Designing an antibody Fv against a DUF4326 domain-containing protein

The target is a DUF4326 domain-containing protein from Mycobacteriaceae: MPERIQRKRTKGWKTPMCSCGCGTPARYVGRPGKWGNPFQVIETTPGHWSVIDENDVDYTEPPGGWTNKQRAMWKATGLYHNELVQWSEKHMMLPELRGHDLVCWCPLDSPCHADVLLHHANWDDAHA

The starting Fv, numbered sequentially along each chain, is: VH: QVQLQQSGPELVKPGASVKMSCKASGYHFTLYFMGWVKQRTGQGLEWIGEIAPKYDHTYYNEKFKDKATLTADKSSNTAYMQLSSLTSEDSAVYFCARSLGLVIPHYAYWGQGTTVTVSS VL: DIELTQSPASLSASVGETVTITCRASGNIYNNLAWYQQKQGKSPQLLVYKASNLADGVPSRFSGSGSGTQYSLKINSLQPEDFGSYYCQHRGGDDSHTFGGGTKLEIK

Backbone model:
Amino acid sequence: MPERIQRKRTKGWKTPMCSCGCGTPARYVGRPGKWGNPFQVIETTPGHWSVIDENDVDYTEPPGGWTNKQRAMWKATGLYHNELVQWSEKHMMLPELRGHDLVCWCPLDSPCHADVLLHHANWDDAHA
Amino acid sequence: QVQLQQSGPELVKPGASVKMSCKASGYHFTLYFMGWVKQRTGQGLEWIGEIAPKYDHTYYNEKFKDKATLTADKSSNTAYMQLSSLTSEDSAVYFCARSLGLVIPHYAYWGQGTTVTVSS
Amino acid sequence: DIELTQSPASLSASVGETVTITCRASGNIYNNLAWYQQKQGKSPQLLVYKASNLADGVPSRFSGSGSGTQYSLKINSLQPEDFGSYYCQHRGGDDSHTFGGGTKLEIK
């Protein structure tokens, strides 16, 4: 099963080769790029987290923001999912991700749009 | 399709603990929230909490933080709720419920409920 | 935390009538509101999500509407199988899933 890999800022870190044996590095799906999540989790006041898109539209539900960052991260991931399922070109583009490990910055124990991409790239045939 | 099969009824004594299960099938268990809801006889619905099995993230109603413990076993596609220090107020039907979408919060699929009866 | 005030608490109506159940939130919930039906002795069933979207398999006589703090569930041409309890639900803030107090619909 393809996996999510966390990109690191540590000295010497390099994108690993994709575990599928394709001979190329794992696929980066973060910003900037067509697979990046435009819904950003931002600490807008100390201890309070908002979800704002690249056009400064605010999707934050609780007044003043979530106090649990993981809730904000789930919201951003869910918004990405909704955008992805409505994307008319996704059926032509998702196959490029099928079977490949995906790289983004998010910690592996946190919600991430890359998990949404892994699901839709690898399971859409089983559920079509 | 999506099915949530809950464990059978429990008759327990005050002060004891009980652990109930919710076995999921028909979907990718780790990609959705599994919520837990309490309903006392003749009463409304009360949210206990939910778990995201992929990351073992748990979220609790403040009223239930010291009462309920949510866990999940990804290898068996089963969510669990343990209730501790039982009192007569814990006698209720307990439902598990799966979120509608991958991260959409509304509960589309519900188990049949587990009845817990606390009697001395 | 957001509180949901559901009204009426109980309602009697005849088959064929149109009924409306309301749910008022203590603050803006941005259409993050669901409606559930629960028949006696059964699990809740999702009717409406995101205020106005019908869940799969729900008859078109059900409709949800509203925005901001005021939301409604409307049942056109009431059928005998529509009796039971109805709950609105909102997921908000940190660790909050709030249910309305419920509306018991009795059909005569």
């Amino acid at each position: 099963m393809p996996e999510r890999i966390q990109r690191k800022r540590t000295k010497g870190w390099k994108t690993p080769m994709c575990s599928c044996g394709c001979g190329t590095p794992a696929r980066y799906v973060g910003r900037p790029g067509k697979w990046g999540n435009p819904f950003q989790v931002i600490e807008t006041t100390p201890g309070h987290w908002s979800v704002i898109d690249e056009n400064d539209v605010d999707y934050t539900e609780p007044p003043g923001g979530w106090t649990n960052k993981q809730r904000a991260m789930w919201k951003a991931t869910g918004l990405y999912h909704n955008e992805l399922v409505q994307w008319s070109e996704k059926h032509m583009m998702l196959p490029e991700l099928r079977g490949h490990d995906l790289v983004c910055w998010c910690p592996l124990d946190s919600p991430c749009h890359a998990d949404v991409l892994l699901h839709h790239a690898n399971w859409d045939d089983a559920h079509a | 399709q999506v099915q949530l099969q809950q464990s059978g009824p429990e008759l327990v004594k005050p002060g004891a603990s009980v652990k109930m299960s919710c076995k999921a099938s028909g979907y990718h268990f780790t990609l959705y929230f599994m919520g837990w809801v309490k309903q006392r006889t003749g009463q409304g619905l009360e949210w206990i909490g939910e778990i995201a099995p992929k990351y073992d993230h748990t979220y609790y109603n403040e009223k239930f933080k010291d009462k309920a413990t949510l866990t999940a076993d990804k290898s068996s596609n089963t969510a669990y709720m343990q209730l501790s220090s039982l009192t007569s107020e814990d006698s209720a039907v307990y439902f598990c419920a799966r979120s509608l979408g991958l991260v959409i919060p509304h509960y589309a699929y519900w188990g049949q409920g587990t009845t817990v009866t606390v009697s001395s | 935390d957001i509180e949901l005030t559901q009204s009426p608490a109980s309602l009697s109506a005849s088959v064929g009538e149109t009924v409306t159940i309301t749910c008022r939130a203590s603050g803006n919930i941005y259409n993050n509101l669901a409606w559930y039906q629960q028949k006696q002795g059964k699990s809740p069933q999702l009717l409406v999500y995101k205020a106005s979207n019908l869940a799969d398999g729900v008859p078109s006589r059900f409709s949800g509407s509203g925005s901001g703090t005021q939301y409604s569930l409307k049942i056109n041409s009431l059928q005998p199988e529509d009796f039971g309890s109805y709950y609105c639900q909102h997921r908000g803030g940190d660790d909050s899933h709030t249910f309305g107090g419920g509306t018991k619909l009795e059909i005569k």

All structures and binding effects here are computed predictions, and experiments might show otherwise.

The first variant changes VH His57 to Phe. Should this edit be adopted, the target is predicted to be held far more weakly. The histidine rests against target Gln70 and Pro111, and hydrogen bonds to Gln70 and the backbone of target Asp109. The variant cannot be placed reliably on the target, so its contacts are unknown, but a phenyl ring cannot make those hydrogen bonds, which may explain the loss. The starting design remains the running best.

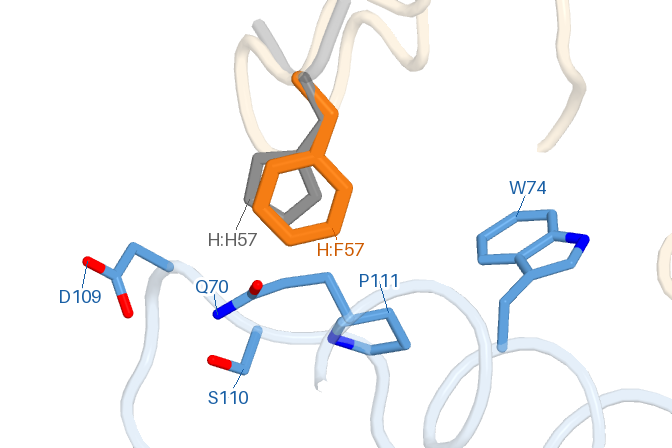
VH His57 to Phe is shown near target Gln70, Asp109 and Pro111, with the old side chain gray, the new one orange and target residues blue. Dashes in these pictures mark polar contacts in a single prediction; the discussion ignores those that don't recur across predictions.

With VH Tyr59 to Asp applied, predicted binding is greatly reduced. The tyrosine lies against target Arg71 and hydrogen bonds to target Trp74. Aspartate might seem a natural partner for arginine, but no dependable model of the complex emerges. A short carboxylate probably cannot replace the reach and surface of the ring, and the edit is dropped.

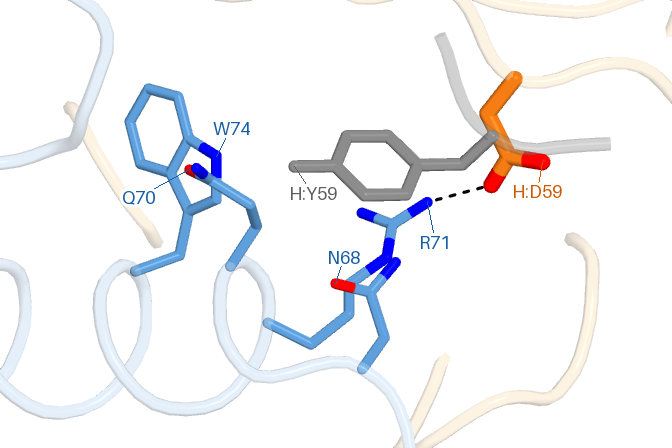
VH Tyr59 to Asp is shown near target Arg71 and Trp74.

As a variant of the running best, VH Ala52 to Leu with VL Asp94 to Asn is predicted to be a stronger binder. VH Leu52 touches target Trp74 as alanine does, but has more nonpolar surface to offer. VL Asn94 keeps the aspartate's hydrogen bonds to target Thr67, trades a bond to the backbone of target Asn68 for one to Gly65, and settles against target Pro62 and Trp66. Either edit could be responsible, and both are carried forward.

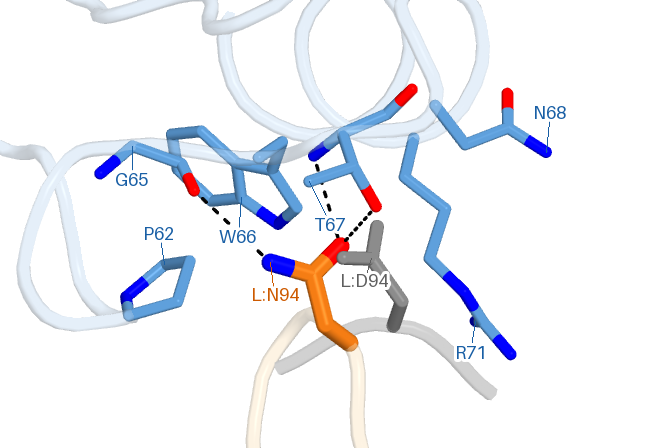
VL Asp94 to Asn is shown among target Pro62, Gly65, Trp66, Thr67 and Asn68.

Where VL Gly93 is changed to Met, the computed affinity slips. Glycine only grazes target Pro62, Trp66 and Arg71, whereas methionine lies against target Pro62 and Pro63. The added contact does not explain the loss, although a bulky side chain may strain this loop. The edit is not kept.

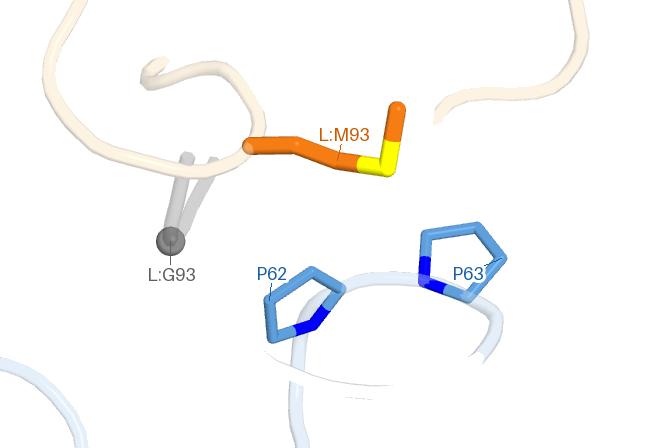
VL Gly93 to Met is shown beside target Pro62 and Pro63, with the old binder laid onto the new pose.

The next variant combines VH Phe33 to Gln, Leu52 to Trp, Tyr55 to Val and His57 to Gln. Once these edits are made, the modelled interaction is severely undermined. In the running best, VH Phe33 and Leu52 both meet target Trp74. VH Tyr55 lies along target Asp109 to Pro111 and hydrogen bonds to target Asp115 and the Cys112 backbone, while VH His57 bridges target Gln70 and Asp109. The variant has no trustworthy bound structure, and no single edit can be blamed. All are discarded.

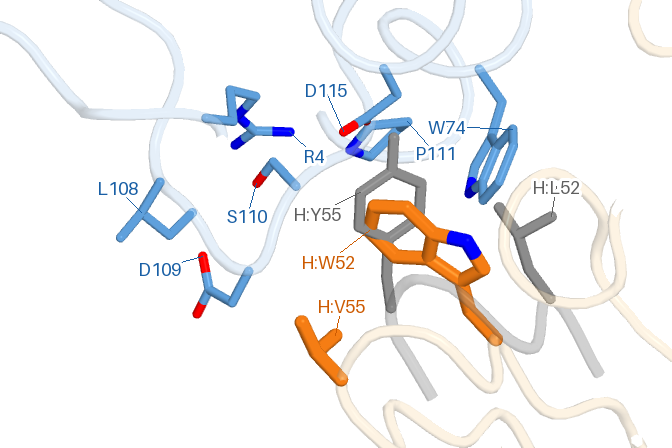
VH Tyr55 to Val and Leu52 to Trp are shown near target Trp74, Pro111 and Asp115.

Should VH Leu31 to Phe be adopted, the target is expected to be held more tightly. Leucine contacts target His119, and phenylalanine keeps that contact while also reaching target Asp115. The larger, flat ring probably covers this helix better, enough to outweigh the packing that VH Tyr55 loses against target Asp109. The edit joins the running best.

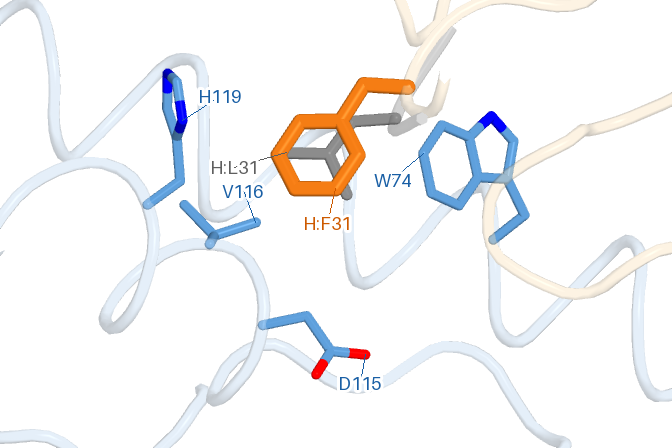
VH Leu31 to Phe is shown near target Trp74, Asp115, Val116 and His119.

With VH His28 to Ile applied, predicted binding is enhanced. Histidine touches target His119 and Trp123, but isoleucine touches only His119. Nearby, VH Phe31 shifts from target Asp115 to Val116, a more suitable partner for a nonpolar ring. The gain may therefore come from better matched surfaces, and the edit is kept.

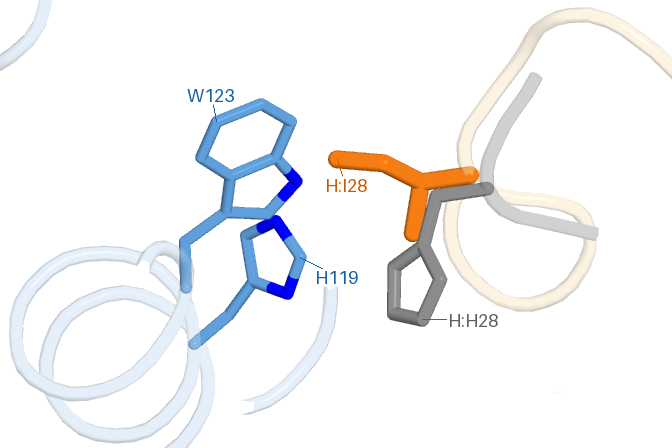
VH His28 to Ile is shown beside target His119 and Trp123.

As a variant of the running best, the combination of VH Gly101 to Ser, VH Leu102 to Met, VL Arg91 to Leu and VL Gly93 to Ser is computed to be a stronger binder. VH Met102 preserves leucine's backbone hydrogen bond to target Trp74 and its contacts with target Trp74, Gly78 and His81, and the longer side chain adds target Thr77. The backbone of VH Val103 gains a hydrogen bond to target Lys75.

VL Leu91 makes no lasting contact, but the edit removes a positive charge close to target Arg71. VH Ser101, like the glycine, has no stable target partner. VL Ser93 only brushes target Pro62 and lacks glycine's backbone bond to target Arg71, while VL Asn94 lets go of target Pro62, Gly65 and Trp66. Relief of repulsion and fuller packing are plausible causes of the gain, though neither is isolated. All four edits are carried forward.

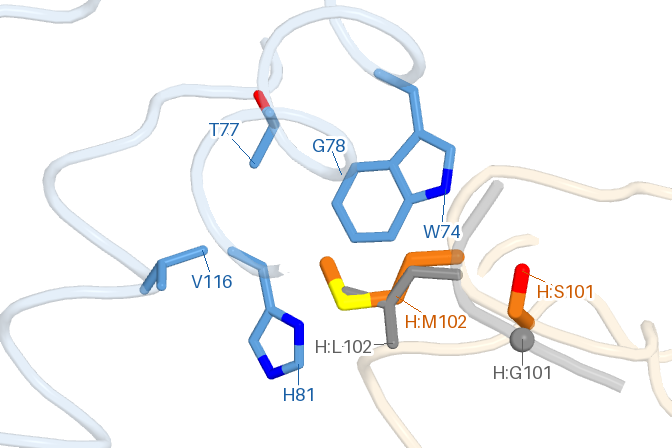
VH Leu102 to Met and Gly101 to Ser are shown near target Trp74, Thr77, Gly78 and His81.

Where VH Tyr55 to Lys and VH Tyr59 to Asp are made together, predicted affinity falls steeply. VH Lys55 touches only target Asp109, giving up the tyrosine's hydrogen bonds and its packing against target Trp74, Ser110, Pro111 and Asp115. VH Lys54 also ends up near the like charge of target Arg4. VH Asp59 forms a salt bridge with target Arg71 in place of ring contact, but this apparently cannot repay the loss of both tyrosines. Neither edit is kept.

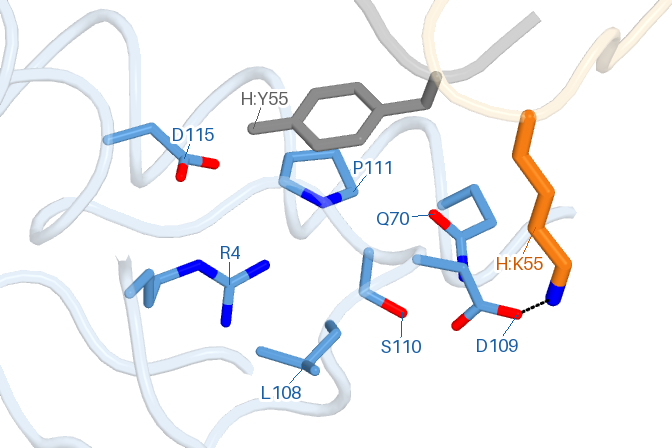
VH Tyr55 to Lys is shown near target Arg4, Asp109, Pro111 and Asp115.

Once VH Leu52 to Asp and VH Tyr55 to Leu are made, the computed interaction is greatly weakened. VH Leu55 lies along target Asp109 to Pro111 but has no hydroxyl to bond with target Cys112 or Asp115. VH Asp52 still touches target Trp74 and adds a hydrogen bond to it, yet VH Phe31 loses its packing on that residue and VH Met102 its backbone bond. Stripping water from a carboxylate beside the indole may be a further cost. The running best is unchanged.

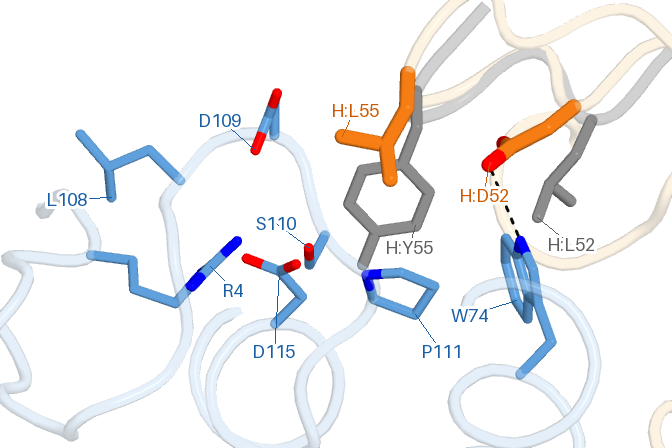
VH Tyr55 to Leu and Leu52 to Asp are shown near target Trp74, Asp109, Pro111 and Asp115.

Should VH Tyr59 to Pro be adopted, the target is predicted to be held more weakly. Proline gives up the ring's contact with target Arg71 and makes no persistent contact of its own. VH Phe31 and Tyr55 also rearrange, both losing their packing against target Trp74, which suggests that the tyrosine helps seat the wider interface. VH Tyr59 stays.

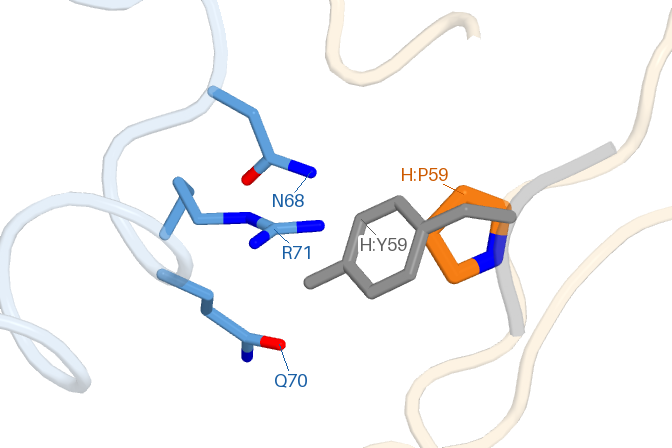
VH Tyr59 to Pro is shown near target Asn68, Gln70 and Arg71.

With VH Phe31 to Ile, VH Tyr55 to Phe, VL Lys50 to Glu and VL Ser93 to Asp applied, binding is expected to be sharply reduced. The bound arrangement is too uncertain to read, leaving only the old contacts as a guide. The edits remove the VH Phe31 ring that spans target Trp74, Val116 and His119, along with the VH Tyr55 hydroxyl. VL Lys50 sits near target Lys75 but forms a salt bridge with target Glu61, so reversing its charge may exchange one repulsion for another. VL Ser93 has little contact to lose. The whole set is dropped.

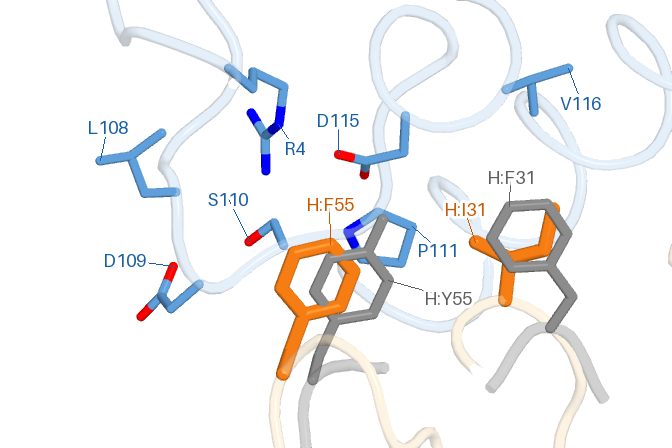
VH Tyr55 to Phe and Phe31 to Ile are shown near target Pro111, Asp115 and Val116.

As a variant of the running best, VH Phe31 to Met with VL Gly92 to Asn is modelled as a weaker binder. Methionine keeps target Trp74 but loses Val116 and His119, and VL Asn92 loses glycine's faint touch on target Pro62. The bond from VH Tyr55 to target Cys112 and the contact of VH Tyr59 with target Arg71 also disappear. The missing ring is a likely contributor, though the glycine may matter for loop shape. Neither edit is retained.

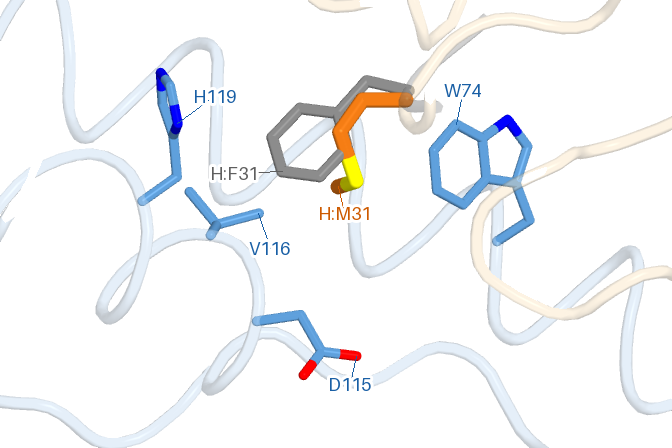
VH Phe31 to Met is shown near target Trp74, Val116 and His119.

Where VH His57 to Phe is paired with VL Tyr30 to Arg, predicted affinity declines. VH Phe57 rests against target Gln70 and Pro111 as histidine does, but without the hydrogen bonds to target Gln70 and Asp109. VL Arg30 keeps the tyrosine's contact with target Pro63 and adds a bond to the backbone of target Thr60. Together with the first variant, this suggests that VH position 57 needs polar atoms as well as shape. Both edits are set aside.

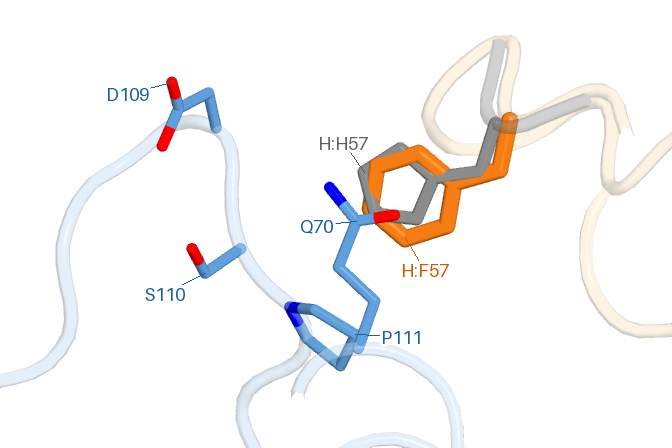
VH His57 to Phe is shown near target Gln70, Asp109, Ser110 and Pro111.

Once VH Ile28 to Ser and VL Leu91 to His are made alongside VH His57 to Phe and VL Tyr30 to Arg, the modelled interaction is undermined relative to the running best. The repeated edits make the same contacts as before. VH Ser28 replaces packing against target His119 with a hydrogen bond, VL His91 skims target Arg71, and VH Glu50 loses its salt bridge to that arginine. The new polar contacts appear not to make up for those lost, and none of the edits is kept.

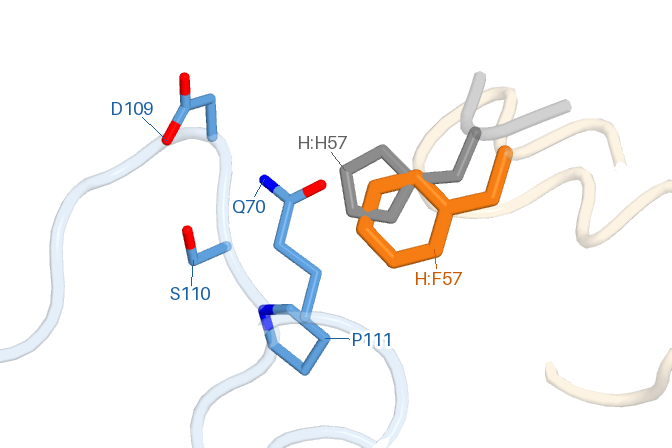
VH His57 to Phe is shown in this variant beside target Gln70, Asp109 and Pro111.

Should VH Ile28 to Gln, VH Phe31 to Ile, VL Tyr30 to Trp and VL Asn32 to Ile be adopted, the target is expected to be held far more weakly. VH Gln28 keeps target His119 and adds a bond to the backbone of target Asp115, and VL Trp30 keeps target Pro63. However, VH Ile31 offers only a backbone bond to target Trp74 in place of broad ring packing, and VL Ile32 touches target Glu61 without asparagine's bond to its backbone. VH His57 also loses its bond to target Gln70. These losses probably add together, and the edits are discarded.

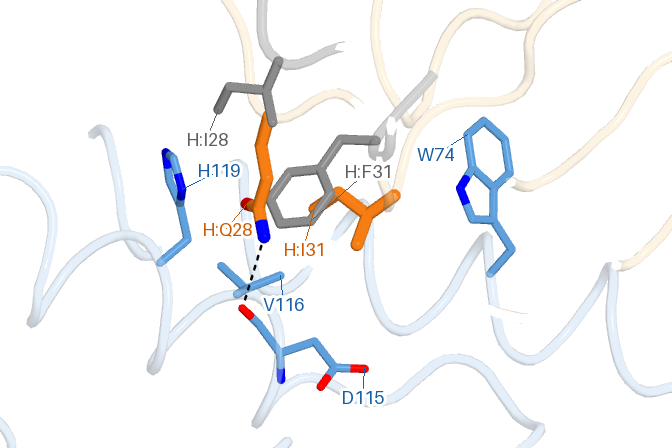
VH Phe31 to Ile and Ile28 to Gln are shown near target Trp74, Asp115, Val116 and His119.

The best design overall carries VH Ile28, Phe31, Leu52, Ser101 and Met102 with VL Leu91, Ser93 and Asn94. It has a confidently modelled interface and is predicted to bind far better than the start: VH: QVQLQQSGPELVKPGASVKMSCKASGYIFTFYFMGWVKQRTGQGLEWIGEILPKYDHTYYNEKFKDKATLTADKSSNTAYMQLSSLTSEDSAVYFCARSLSMVIPHYAYWGQGTTVTVSS VL: DIELTQSPASLSASVGETVTITCRASGNIYNNLAWYQQKQGKSPQLLVYKASNLADGVPSRFSGSGSGTQYSLKINSLQPEDFGSYYCQHLGSNDSHTFGGGTKLEIK

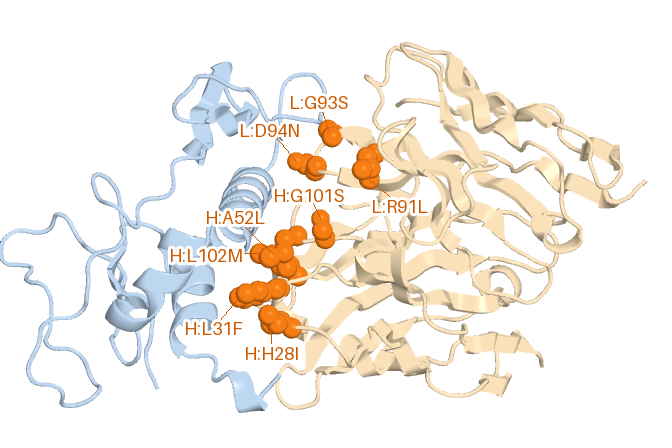
The whole final complex is shown with the target pale blue, the binder pale orange and the side chains that differ from the start as orange spheres.

The predictions favor a binder that surrounds target Trp74 with aromatic and nonpolar side chains, here VH Phe31, Phe33, Leu52, Tyr55 and Met102. VH Met102 and Val103 continue along the same target helix, while VH Phe31 and Ile28 cover the patch at target Val116 and His119. Along target Asp109 to Asp115, the preference is for rings that also hydrogen bond, namely VH Tyr55 and His57. Target Arg71 is best met by the acids VH Glu50 and VL Asp95 and the ring of VH Tyr59, with a neutral residue at VL position 91. VL Asn32, Lys50 and Asn94 supply polar partners for the target loop from Glu61 to Asn68.

The predictions argue against replacing the rings at VH positions 31, 55, 57 and 59 or putting a bulky side chain at VL position 93. Less certainly, since the edits come in groups, they disfavor an acid at VH position 52 and a positive charge at VL position 91. In these variants, a new hydrogen bond or salt bridge does not make up for the loss of one of those rings.